Interviewer: The starting design is a nanobody against a chemotaxis protein.

The target sequence is: MPLPIVIADDSLLARKLLTKALPGGWDVEVTYAANGREALALYRDGKASVMFLDLTMPDMSGYQVLETLRHEDLNTFVIVVSADIQPQAQARVRELGAIAFVAKPVTSEALLPILKEYGLYA

The nanobody starts as: QVQLVESVGGLVQPGDSLRLSCAASGPRFNLYPVAWFRQVPGKEREFVSHIIFLGITNYADSVEGRFTISRDSAKRTVYLQMNTLAPEDTAAYYCAARLSADGDPDDTGLYDSWGQGTLVTVSS

Computed backbone of the complex, before any changes:
């Protein structure tokens, strides 16, 4: 059965680029979220075994999404995708429970080692 | 940290079956790879089986074909079904969890959380 994943980013282009960067042969079902509230709704609906999460979204930031997920048992593998490569940002998202941070622009080469480490890509 | 509790084991006869459960609580309870290990007094813990998030399983040669590991995410529980039990299967059984799937599943040092163990005795 395909693995349900969510791509959460308010930019349509960013969502398309990330979708194209997913490794070939990864059997997934992608659902998109344009904001943090949609991302959380999809998670609560069981559609986010993995969540690719942008930090900068209107209304509810990726940090706020992570804080909420942490209070709700964090039953999703969160991979943060961001242009903000500062070490403090990377440390903060990991402290909040993200399994990884990936700099934009995203490549399959950057994703594959992370997915293999957590048993998400065979 | 996820917390793990094994079911009560038991005393059984050779050829019998027994199912152990490992109940998980805490954050990320459905995400962790879970393994079963067993230990005979005076010996090192021995890998029995593991299951990772995608449902991929591996077994030690000594139990393959007789034991089955499975996960019920709704019940937050991992099971070890042990069939065709022999006296050599007598041990304390432990479930263990780790977040990463990297490395050899038999490396006990990779596991962050452990249950307290449950005794299974197969009469000789």
């Amino acid at each position: 059965m395909p693995l349900p994943i969510v791509i959460a980013d308010d930019s349509l282009l960013a969502r398309k680029l990330l979708t194209k960067a997913l490794p070939g042969g990864w059997d997934v079902e992608v659902t998109y979220a344009a904001n943090g509230r949609e991302a959380l709704a999809l998670y609560r609906d069981g559609k986010a075994s993995v969540m690719f999460l942008d930090l900068t979204m209107p209304d509810m930031s990726g940090y706020q999404v992570l804080e909420t997920l942490r209070h709700e048992d964090l039953n999703t593998f969160v991979i943060v995708v961001s242009a903000d490569i500062q070490p403090q940002a990377q440390a903060r998202v990991r402290e909040l429970g993200a399994i990884a941070f990936v700099a934009k622009p995203v490549t399959s080469e950057a994703l594959l080692p992370i997915l293999k480490e957590y048993g998400l890509y065979a | 940290q996820v917390q793990l509790v094994e079911s009560v084991g038991g005393l059984v006869q050779p050829g019998d079956s027994l199912r152990l459960s490992c109940a998980a609580s805490g954050p990320r309870f459905n995400l962790y790879p879970v393994a079963w290990f067993r230990q005979v007094p005076g010996k090192e813990r021995e890998f029995v089986s593991h299951i990772i998030f995608l449902g991929i399983t591996n077994y030690a040669d000594s139990v393959e074909g007789r034991f089955t590991i499975s996960r019920d995410s709704a019940k937050r529980t991992v099971y070890l079904q042990m069939n065709t039990l022999a006296p050599e299967d007598t041990a304390a059984y432990y479930c263990a969890a780790r977040l990463s799937a990297d490395g050899d599943p038999d490396d006990t040092g990779l596991y962050d959380s452990w249950g307290q163990g449950t005794l299974v005795t197969v009469s000789s």

Numbering runs sequentially along each chain, with no antibody scheme. How does the binder sit?

Designer: All the structures and binding effects here are computed predictions, not measurements. In the binder's CDR1 loop, R28 through L31 follow the target's stretch from D73 to F77. In CDR2, F53 and L54 rest against a largely hydrophobic patch around target F77 and L120. CDR3 residues L99 through D102 meet the target's helical E117 and Y118, and framework R76 forms a salt bridge with target D73.

Interviewer: Binder S100 hydrogen-bonds to the backbone of target E117. With S100R, would you predict a stronger or weaker binder?

Designer: Stronger, by prediction. The arginine lies against target E117 and Y118 and forms a salt bridge with E117. Its reach and positive charge probably suit this acidic spot. S100R enters the working design.

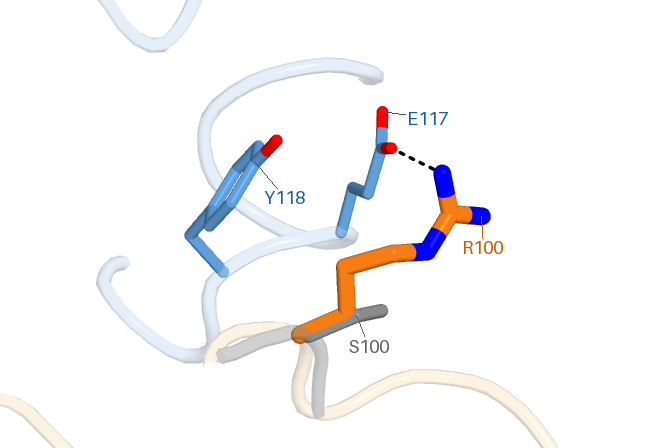
S100R beside target E117 and Y118, with the old side chain gray, the new one orange and target residues blue. In every panel, a dashed line is a polar contact in that particular model; some don't hold up in repeat predictions, and the text doesn't count them.

Interviewer: Binder N30 makes a backbone hydrogen bond to target N75. Would you expect N30T to help engagement?

Designer: No, it should hinder it, so N30 stays. The mutant cannot be placed reliably on the target. Threonine branches close to the backbone and may disfavor the loop shape that bond needs.

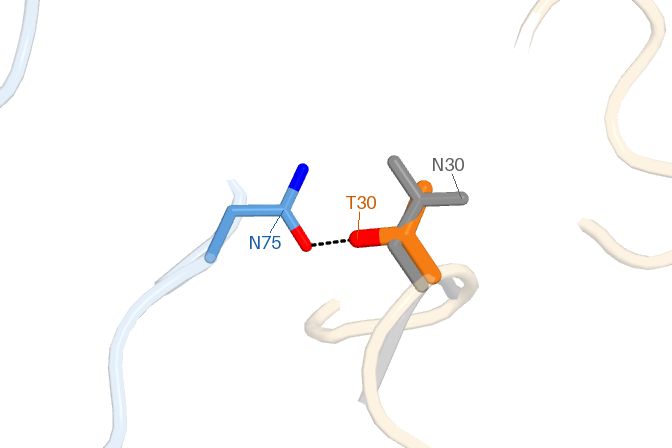
N30T with target N75.

Interviewer: Binder D102 rests against target E117 and shares a backbone hydrogen bond with it, bringing like charges close. How does D102G change predicted affinity?

Designer: It probably lowers it. Glycine only grazes E117. Elsewhere, binder F29 loses a backbone hydrogen bond to target N75, while binder R76 regains its salt bridge to target D73, absent in the working design. Added flexibility may cost more than removing the repulsion saves. D102 stays.

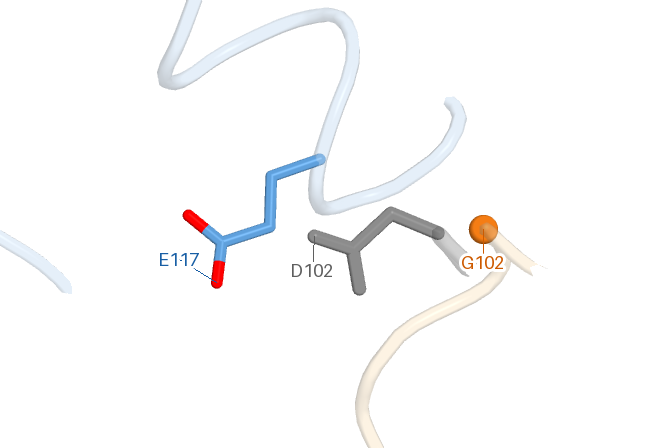
D102G with target E117.

Interviewer: Binder I56, in CDR2, has no lasting target contact. What does I56V do to the modelled strength of the complex?

Designer: Nothing notable is predicted. Valine makes no lasting contact either, so the trimmed methyl group probably matters little. The working design keeps I56.

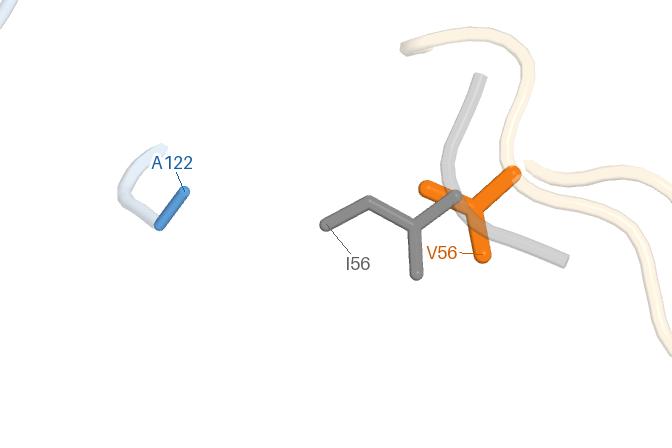
I56V with target A122.

Interviewer: Binder L31 nestles against target N75, T76 and F77. Would you tag L31I as better, worse or a tie?

Designer: A predicted tie. Isoleucine still touches N75 and F77, though not T76. A hydrophobic side chain of the same size seems to serve about equally well. L31 is retained.

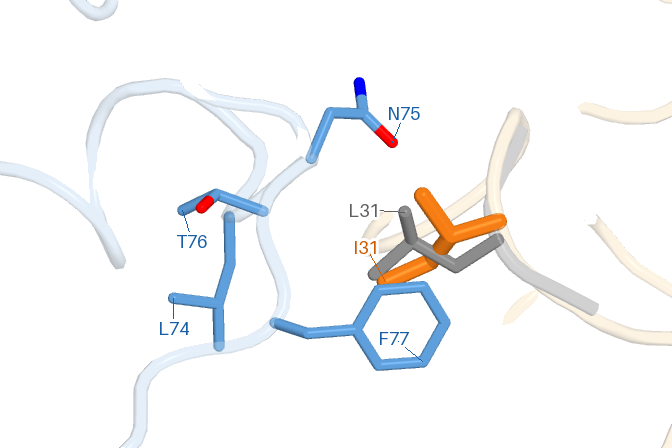
L31I with target L74, N75, T76 and F77.

Interviewer: Binder L54 touches target L3, G119 and L120 in the working design. Does L54Q strengthen the predicted hold?

Designer: No, binding is predicted to get much weaker, and no dependable arrangement of the complex emerges. A polar amide is probably a poor partner for those target leucines. L54 stays.

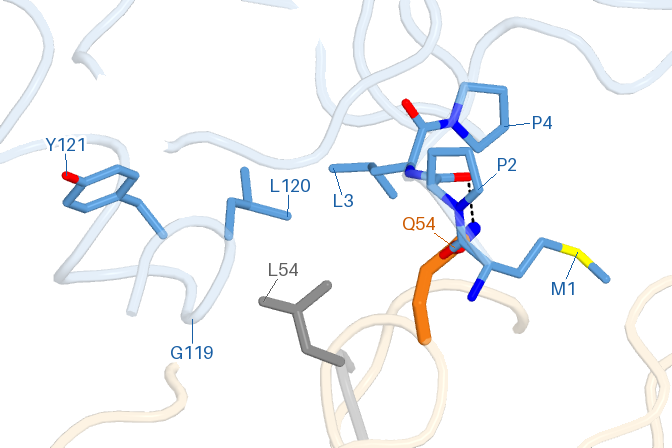
L54Q amid target residues including L3, G119 and L120.

Interviewer: Back to binder L31, against target N75, T76 and F77. Would you expect a stronger or weaker binder from L31Q?

Designer: Weaker, in the prediction. Glutamine keeps contact with F77 and hydrogen-bonds to the backbone of target L74 and T76, and binder R76 pairs with target D73. However, binder F29 and N30 lose their backbone bonds to target N75. The new polar contacts may come at the price of shifting CDR1, so leucine remains.

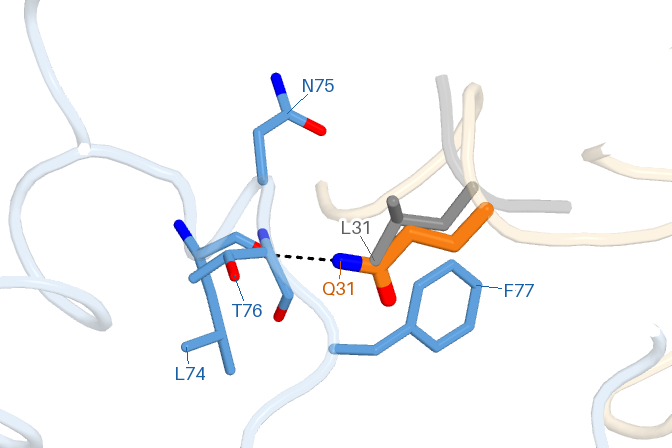
L31Q with target L74, N75, T76 and F77.

Interviewer: Binder F53 sits among target L3, S49, F77 and L120. Would you expect F53S to help the binder engage?

Designer: No, it should hinder engagement severely. The mutant's placement is too uncertain to read contacts from, but a small, polar serine probably cannot fill the hydrophobic space the ring occupies. F53 is kept.

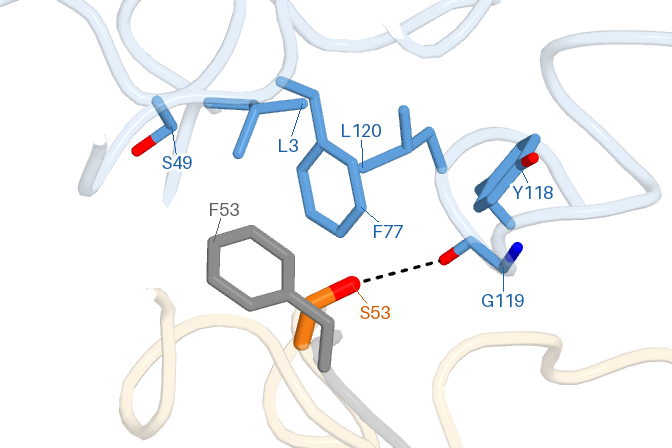
F53S amid target residues including L3, S49, F77 and L120.

Interviewer: Binder R100 lies along target E117 and Y118, with a salt bridge to E117. How does R100N change the expected affinity?

Designer: It probably lowers it, and the prediction gives no trustworthy bound structure. Asparagine, like the original serine, is short and neutral, which suggests that arginine's length, charge or both matter here. R100 stays.

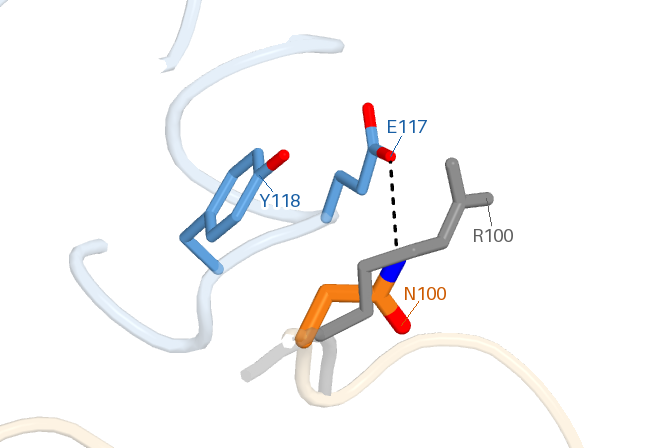
R100N with target E117 and Y118.

Interviewer: Binder R28 shares a backbone hydrogen bond with target D73, touches target L74 and G97, and hydrogen-bonds to the G97 backbone. What does R28I do to the computed strength of the complex?

Designer: It is predicted to weaken it greatly, leaving the binder's position unresolved. Isoleucine's side chain is shorter and cannot donate a hydrogen bond, so it probably gives up the link to G97. R28 remains.

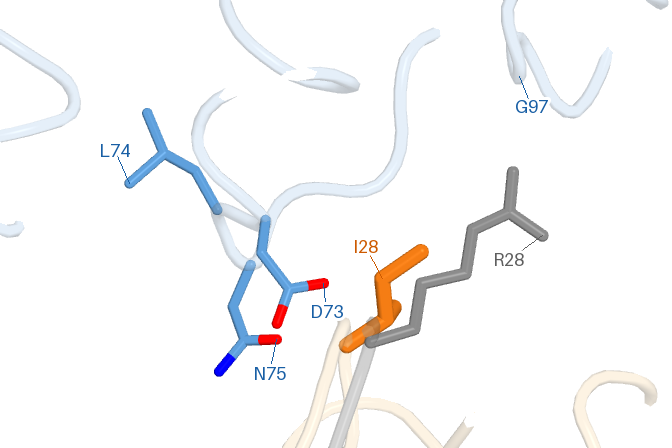
R28I with target D73, L74, N75 and G97.

Interviewer: Next door, binder P27 only brushes target D73. Is P27I better, worse or a tie?

Designer: Worse, as modelled. Isoleucine settles against target R70 and D73, and binder R76 gains a salt bridge to D73, but binder F29 stops packing against target N75. Proline may help shape CDR1 in a way the added contacts cannot make up for. P27 stays.

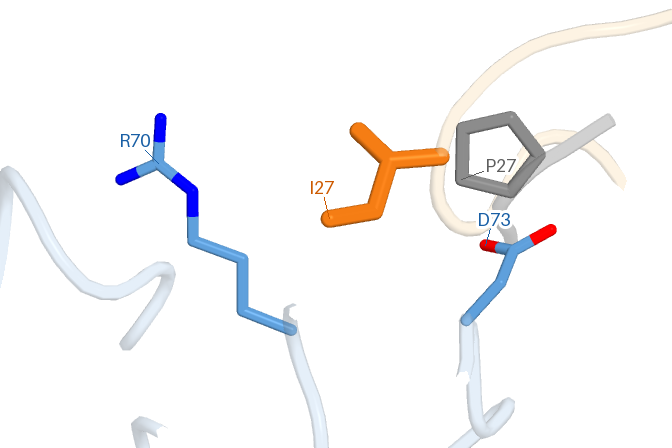
P27I with target R70 and D73.

Interviewer: Return to binder L54, against target L3, G119 and L120. Does L54A strengthen the modelled grip?

Designer: No, predicted binding gets far weaker, with no reliable fit to the target. Alanine is nonpolar but small, while glutamine is larger but polar. Since both fare badly, the site seems to need bulk and hydrophobicity together. Leucine is kept.

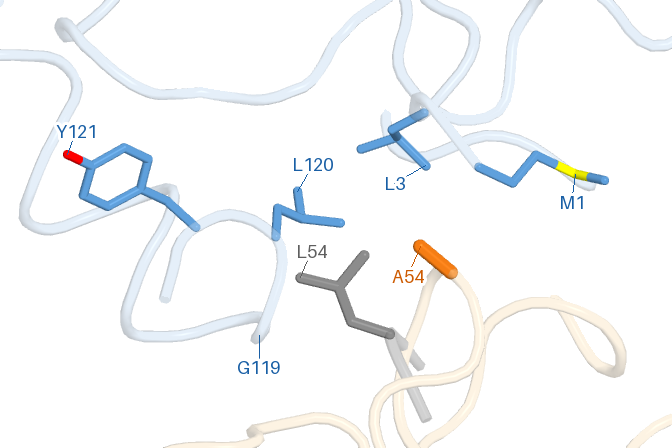
L54A amid target residues including L3, G119 and L120.

Interviewer: Binder P33, in CDR1, makes no persistent contact with the target. With P33A, would you predict a stronger or weaker binder?

Designer: Much stronger, by prediction. Alanine makes no persistent contact either, so its own contacts don't explain the gain. Elsewhere, binder L99 now reaches target F77. Replacing the proline may let the loops settle differently, though that is an inference. P33A joins S100R in the working design.

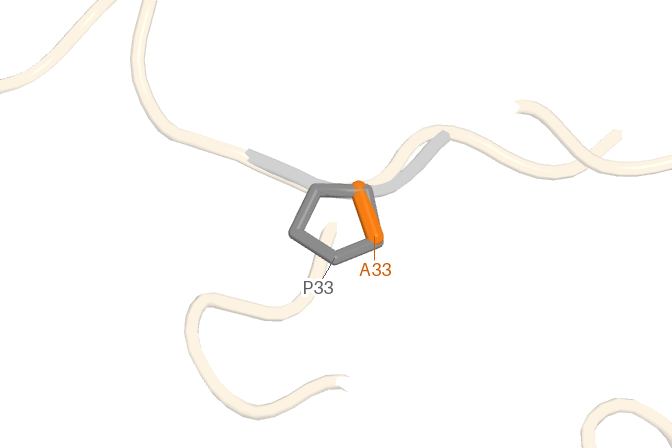
P33A, with no target residue close enough to be drawn.

Interviewer: Binder L99 now touches target F77 and Y118. Would you expect L99W to help engagement?

Designer: No, it should hinder it badly. Tryptophan keeps those partners and adds the target's I99, so the contacts alone don't account for the drop. The large ring may fit awkwardly in a space that suits leucine. Binder L99 stays.

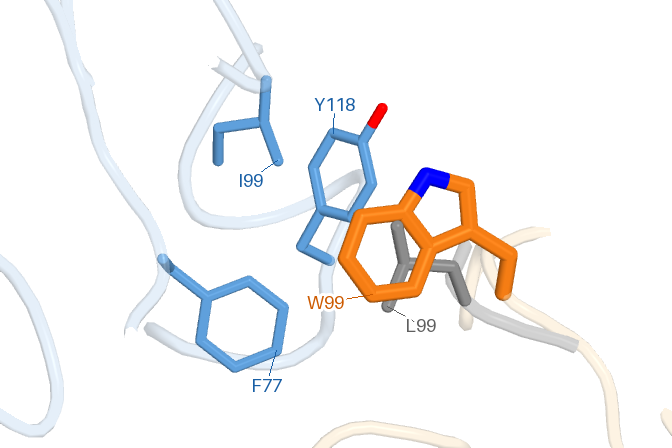
L99W with target F77, I99 and Y118.

Interviewer: Binder R28 still hydrogen-bonds to target D73 and G97 and lies against target L74. How does R28I change predicted affinity with P33A in place?

Designer: It probably lowers it sharply again. This time the contacts can be read: isoleucine keeps only L74. Binder F29 also loses its packing against target D73 and N75 and its backbone bond to N75. That suggests arginine anchors the neighboring stretch of loop too, and R28 is retained.

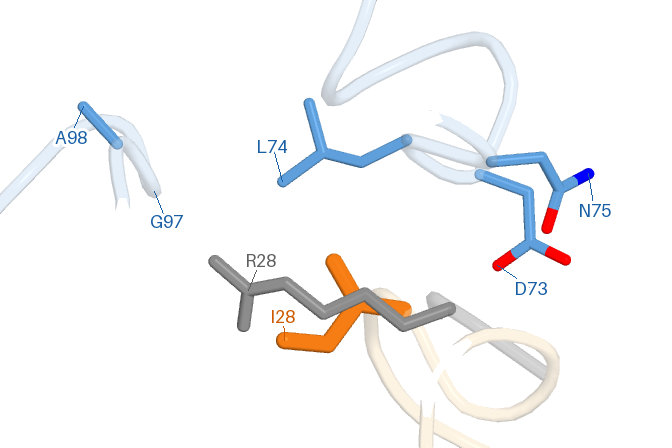
R28I with target D73, L74, N75, G97 and A98.

Interviewer: Which design comes out best overall?

Designer: The P33A/S100R mutant, which is predicted to bind far better than the start and has a confidently modelled interface.

Its sequence is: QVQLVESVGGLVQPGDSLRLSCAASGPRFNLYAVAWFRQVPGKEREFVSHIIFLGITNYADSVEGRFTISRDSAKRTVYLQMNTLAPEDTAAYYCAARLRADGDPDDTGLYDSWGQGTLVTVSS

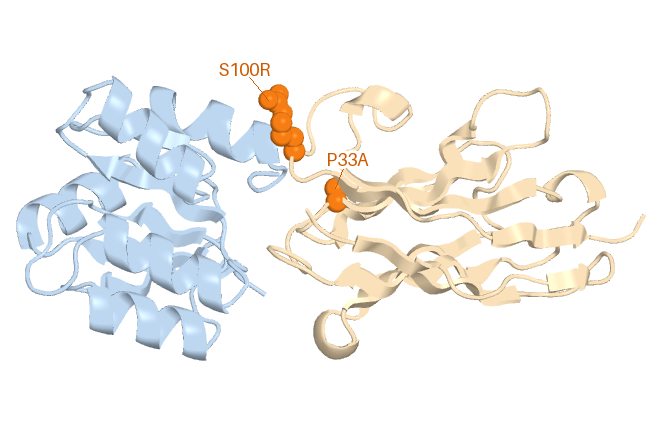
The whole final complex, with the target pale blue, the binder pale orange and the side chains changed by P33A/S100R as orange spheres.

Interviewer: So what does this target want from a binder?

Designer: The predictions favor a CDR1 that keeps its backbone hydrogen bonds to target D73 and N75. That goes with P27, F29 and N30 in the binder, R28 reaching target G97, and leucine or isoleucine at position 31. Away from direct contact, they prefer alanine to proline at binder position 33, while position 56 accepts isoleucine or valine.

Over the target's L3, F77 and L120, they favor substantial hydrophobic side chains, namely binder F53 and L54. In CDR3, they favor leucine at 99 against target F77 and Y118, a long, positive arginine at 100 for target E117, and aspartate over glycine at 102 despite its charge.

They disfavor small or polar replacements at the hydrophobic contacts, tryptophan at binder position 99, and shorter, neutral substitutes for binder R28 or R100. They also argue against gaining new contacts at the expense of CDR1's fit along target N75.